Substitutions in a nanobody modelled against a bacterial GIN domain protein

The target is a bacterial auto-transporter adhesin head GIN domain-containing protein.

Target sequence: MKKSRHFGLVILICFLTVGMGNMGESGVIDIPEPEKNYTATLVDQTDVSIDLEKFSFEGRTYFIGKLGRAEISIDFGKIDSVLFILQNDHVKAKINLKDGKALEILIDKGKNCYGISSFGNVRIEVQDIKKITLHGCEKGQSLQNNADQ

Starting nanobody, numbered sequentially along the chain: QVQLVESGGGLVQAGGSLKVSCAASGRTDDLFAIAWFRQAPGKEREFVSGINRYGYTQYADSVKGRFTISRDNTKNTVSLQMDSLKPEDTAVYYCAALEFLLGDYDDPDEYDYWGQGTQVTVSS

All structures and effects described here are computed by a predictive model rather than measured, and real binding may differ.

The first mutant carries F32S in CDR1 and underperforms the starting design in silico. The binder's F32 rests against target residues D80, N96 and G100, whereas with serine the model cannot place the nanobody reliably. A small polar side chain probably leaves too much of this surface uncovered.

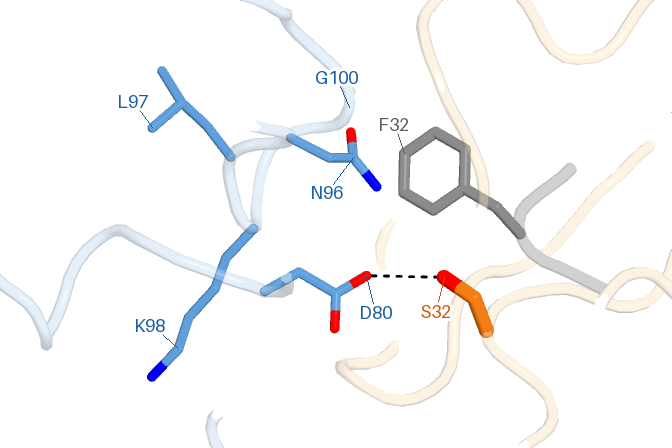
F32S in close-up, with the old side chain in gray, the new one in orange and target residues, including D80, N96 and G100, in blue. In every panel, a dashed line is a polar contact in that particular model; the text goes by what most predictions agree on, which may be fewer bonds.

With F32L, computed binding goes up sharply. Of the ring's three target partners, leucine keeps only D80, and the nanobody shifts. The binder's L101 trades its contact with target G100 for a backbone hydrogen bond to N96, while the binder's F100 leaves target V82. A smaller but still hydrophobic side chain may let the loops settle more favorably. This mutant becomes the current lead.

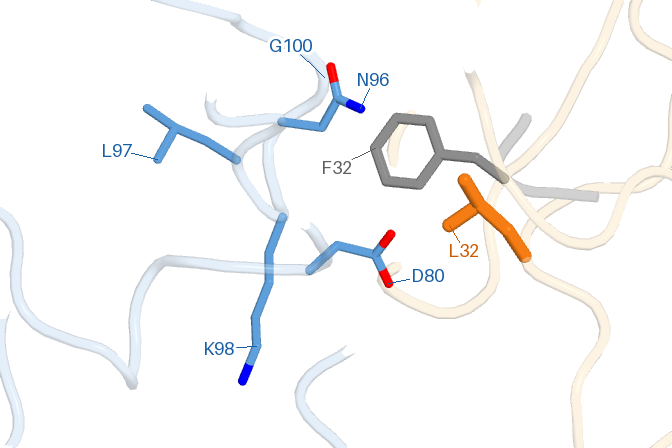
F32L beside target residues D80, N96 and G100.

F100Y, in CDR3, underperforms the current lead in silico by a wide margin. The binder's F100 lies on the target's strands at S81, L83 and K131, but the tyrosine mutant has no dependable docked position. The added hydroxyl may be hard to fit or desolvate there.

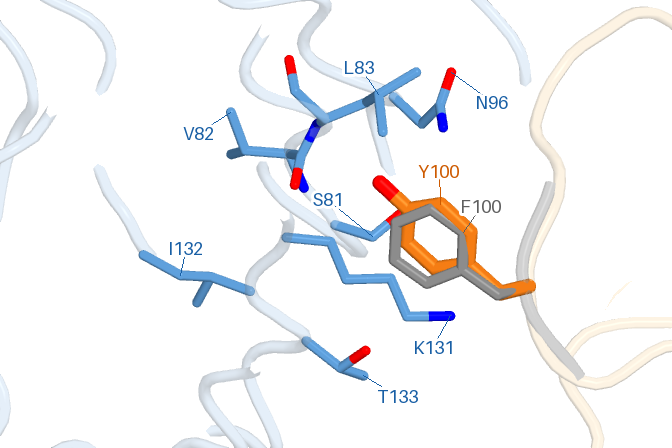
F100Y laid onto the earlier design's pose, near target residues S81, L83 and K131.

Computed binding also goes down steeply with Y56N in CDR2. The binder's Y56 covers the target's D99 and G100, and the placement of the nanobody becomes uncertain with asparagine. Glycine leaves its backbone exposed, which probably suits a flat ring better than a short amide.

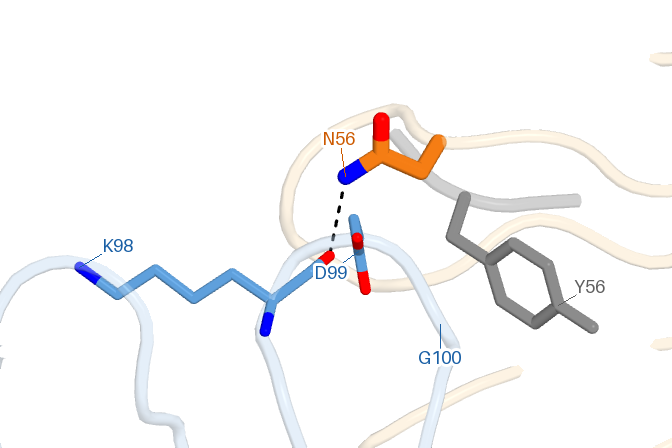
Y56N with target residues K98, D99 and G100.

The F100M mutant greatly underperforms in silico. No reliable complex is predicted once methionine replaces the ring lying on target S81, L83 and K131. Methionine is hydrophobic but flexible, so the site appears to need a rigid, flat shape as well as nonpolar character.

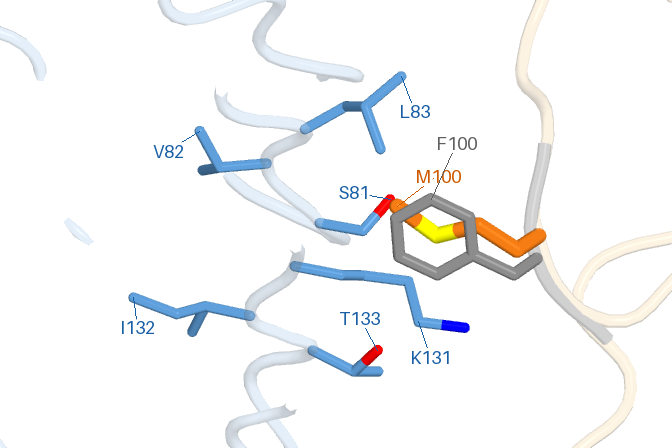
F100M with target residues S81, L83 and K131.

For N52Y in CDR2, computed binding goes down. The binder's N52 hydrogen bonds to the backbone of target K98, whereas tyrosine leans on G100 and the nanobody moves. The binder's Y54 exchanges its hydrogen bond to target D80 for one to the backbone of L134. Its F100 gains target V82 and K94 but loses K131, and its L102 leaves target L83. The new contacts apparently do not repay those lost.

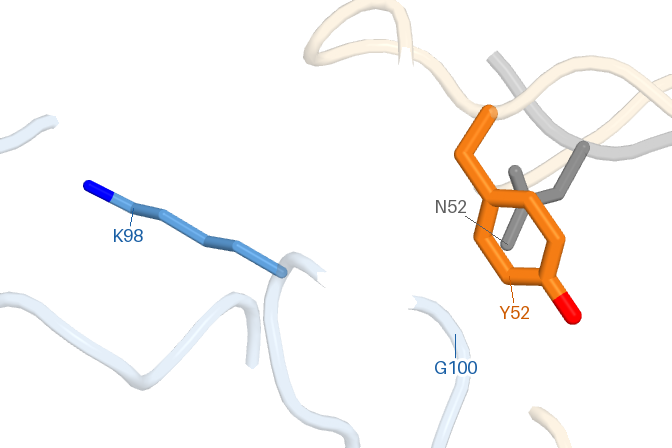
N52Y with target residues K98 and G100.

Y54F, also in CDR2, makes computed binding go down markedly. The binder's Y54 sits against target D80 and K98 and hydrogen bonds to D80. With phenylalanine, the model finds no convincing arrangement. Only the hydroxyl is removed, which suggests that the acidic D80 needs a hydrogen bond partner here.

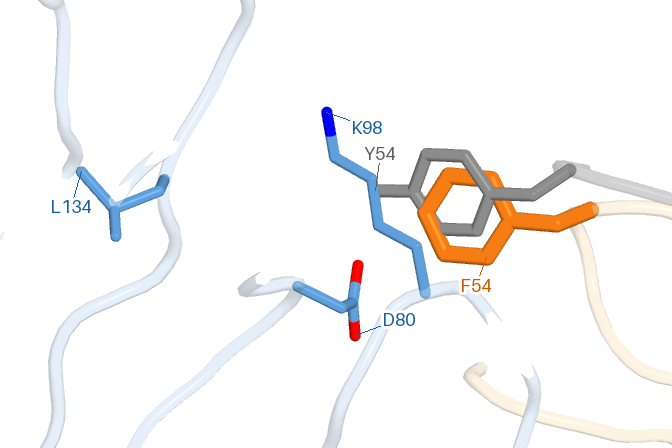
Y54F with target residues D80, K98 and L134.

The F100E mutant falls far short of the current lead in silico. Contacts with target S81, L83 and K131 give way to an unresolved binding mode. Although glutamate could in principle pair with K131, losing the ring and placing a charge beside L83 probably cost more.

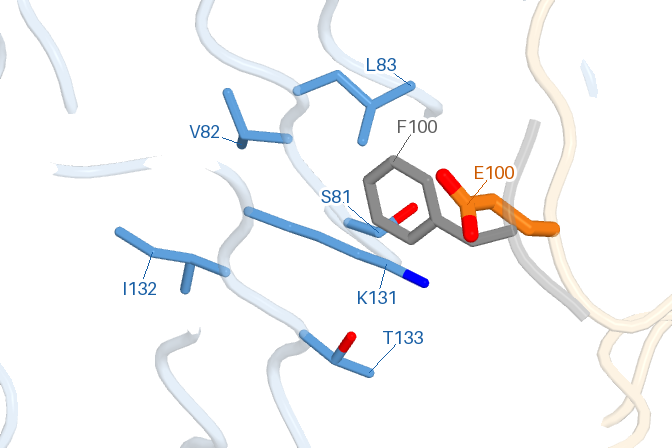
F100E with target residues S81, L83 and K131.

Y54H outperforms the current lead in silico. Histidine keeps the hydrogen bond to target D80 and the contacts with D80 and K98. Elsewhere, the binder's L32 reaches target N96, its F100 gains V82 and K94 while losing K131, and its L102 leaves target L83. A shorter ring that can still donate a hydrogen bond may allow a closer fit. The current lead now carries F32L and Y54H.

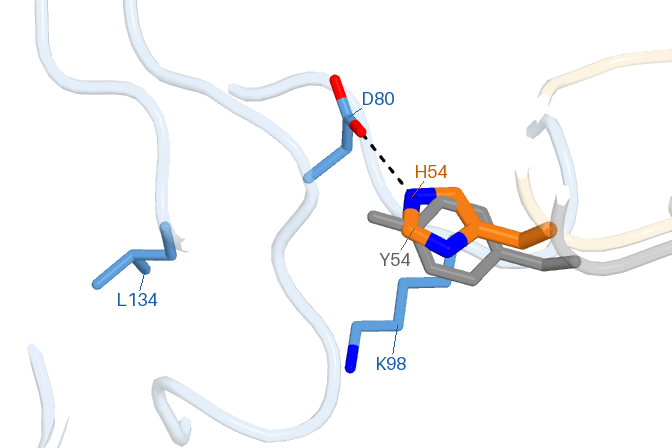
Y54H with target residues D80, K98 and L134.

Introduced into this new background, N52Y underperforms in silico. Contact with target G100 again replaces the hydrogen bond to the K98 backbone, and the binder's Y105 loses its own contact with G100. The repeated result suggests that a compact amide serves this loop better than a bulky ring.

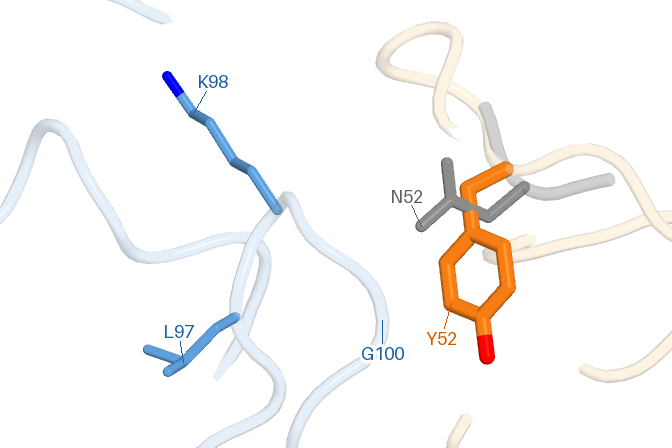
N52Y with target residues L97, K98 and G100.

L31I in CDR1 leaves computed binding essentially unchanged. Neither leucine nor isoleucine touches the target consistently, which may explain the tolerance. The current lead keeps L31.

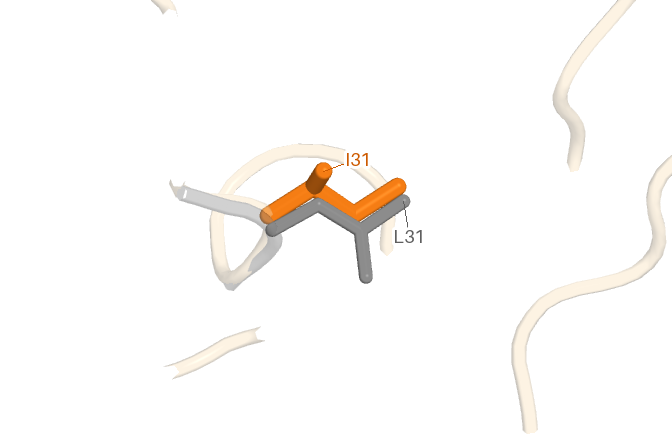
L31I, with no target residue close enough to be drawn.

With L101P in CDR3, computed binding goes down substantially. The backbone of the binder's L101 hydrogen bonds to target N96, while proline touches N96 without forming that bond. Proline lacks an amide hydrogen and restricts the backbone, and either property could disrupt the pairing.

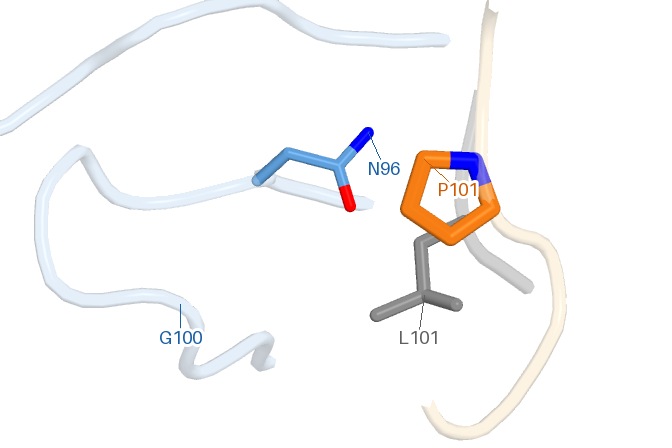
L101P with target residues N96 and G100.

The D29S mutant performs about as well as the current lead in silico. This CDR1 position makes no lasting contact with the target as either residue, so its charge seems to matter little. The substitution is not carried forward.

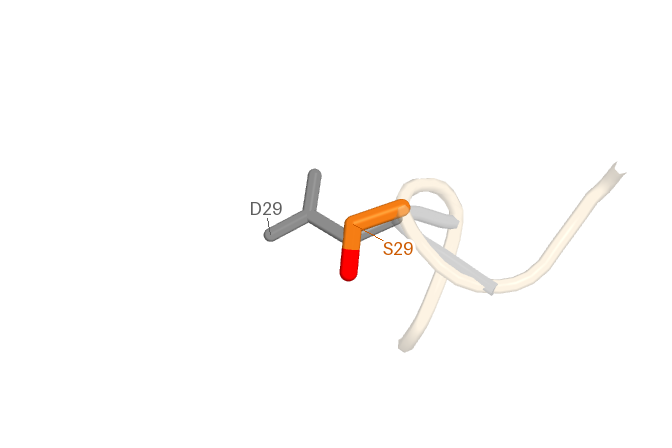
D29S, with no target residue near enough to appear.

L101Q heavily underperforms in silico. The backbone hydrogen bond to target N96 disappears, and glutamine only grazes target N96, G100 and A102. Because glutamine has an ordinary backbone, the leucine side chain probably helps hold the loop in position, though the contacts do not show how.

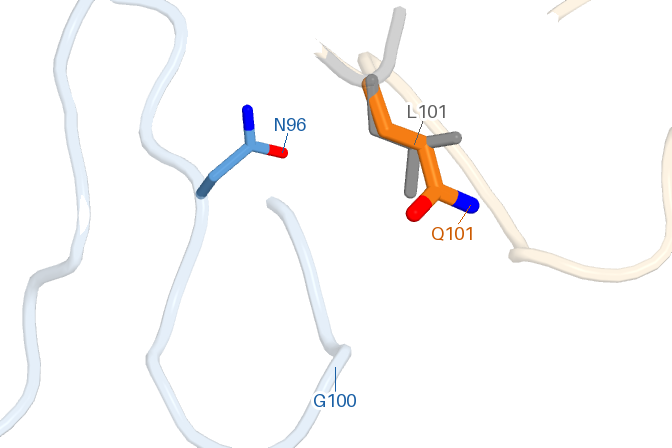
L101Q with target residues N96 and G100.

Computed binding holds roughly level with Y105V in CDR3. The binder's Y105 touches target G100, while valine has no persistent partner on the target. That contact therefore appears dispensable, but the substitution brings no gain and the current lead keeps tyrosine.

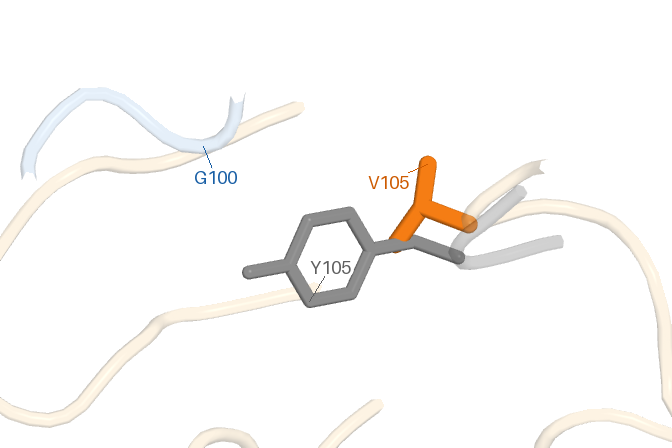
Y105V with target residue G100.

N52D brings a large drop in computed binding. Where the binder's asparagine hydrogen bonds to the backbone of target K98, aspartate leaves the complex poorly defined. It is similar in size but cannot donate a side-chain hydrogen bond, and its charge may be unwelcome near target D99.

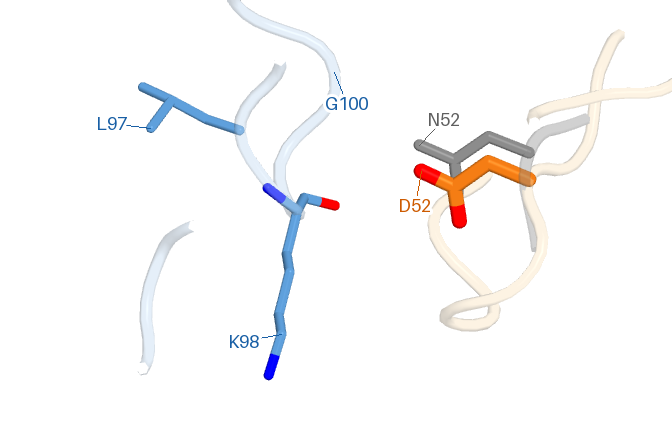
N52D with target residues L97, K98 and G100.

The R53I mutant, altered in CDR2, underperforms severely in silico. The binder's R53 forms a salt bridge with target D80, and with isoleucine no trustworthy placement emerges. A short nonpolar side chain cannot balance the carboxylate, so this charge pair is probably an important anchor.

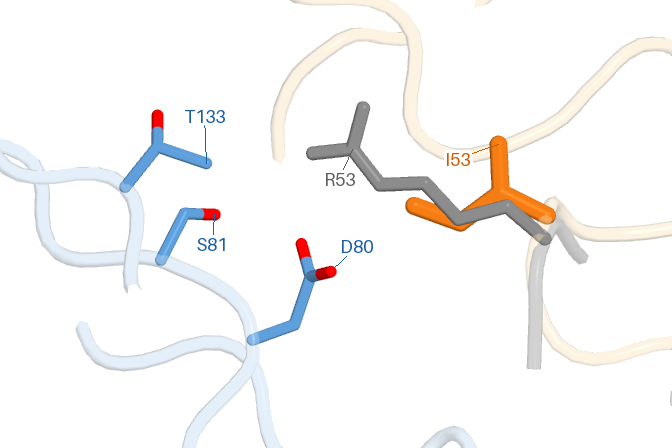
R53I with target residues D80, S81 and T133.

With L32I, computed binding goes down strongly. The binder's L32 fits against target D80 and N96, whereas isoleucine only brushes D80, S81 and N96. The two residues are isomers, so branching next to the backbone probably spoils the fit or the shape of the loop.

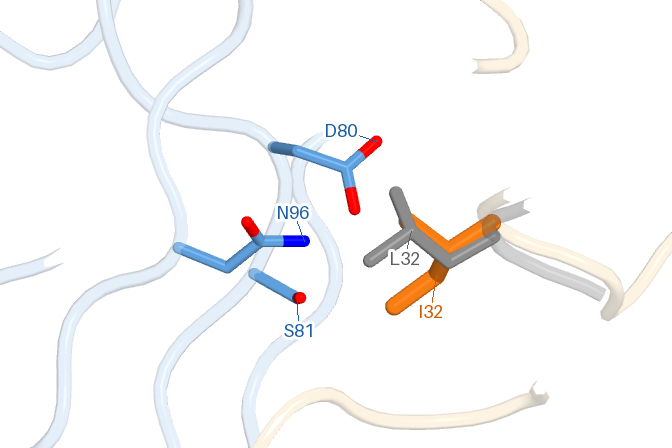
L32I with target residues D80, S81 and N96.

The best design overall carries F32L and Y54H. It far outperforms the starting nanobody in silico, and its interface is predicted with confidence.

Final sequence: QVQLVESGGGLVQAGGSLKVSCAASGRTDDLLAIAWFRQAPGKEREFVSGINRHGYTQYADSVKGRFTISRDNTKNTVSLQMDSLKPEDTAVYYCAALEFLLGDYDDPDEYDYWGQGTQVTVSS

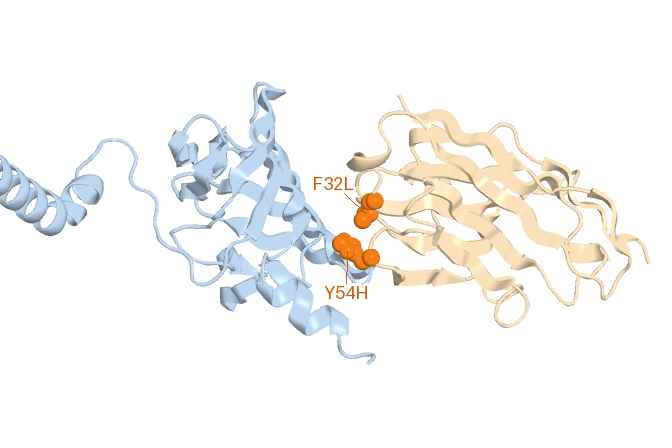
The final complex, with the target in pale blue, the binder in pale orange and the side chains that differ from the start as orange spheres.

The predictions favor a binder that meets the target's D80 and neighboring loop with precise polar contacts from CDR2. These come from a positive R53 paired with D80, a hydrogen-bonding ring at binder position 54 (histidine over tyrosine), and the neutral amide of N52 bonded to the target's K98 backbone. Beside them, the aromatic Y56 covers target D99 and G100.

On the target's strands, the predictions favor hydrophobic side chains of specific shape. The binder's L32 fits against D80 and N96, its F100 spans S81, V82, L83, K94 and N96, and its L101 supports a backbone hydrogen bond to N96. The binder's L102 also touches target K94, but its role is untested.

Substitutions to avoid, on the same computed evidence, are those that remove the polar partners of target D80, put bulk or negative charge at binder position 52, or swap the ring at 56 for a small amide. The same holds for serine or isoleucine at 32, tyrosine, methionine or glutamate at 100, and proline or glutamine at 101. Binder positions 29, 31 and 105 each tolerate the one substitution tried, without a predicted gain.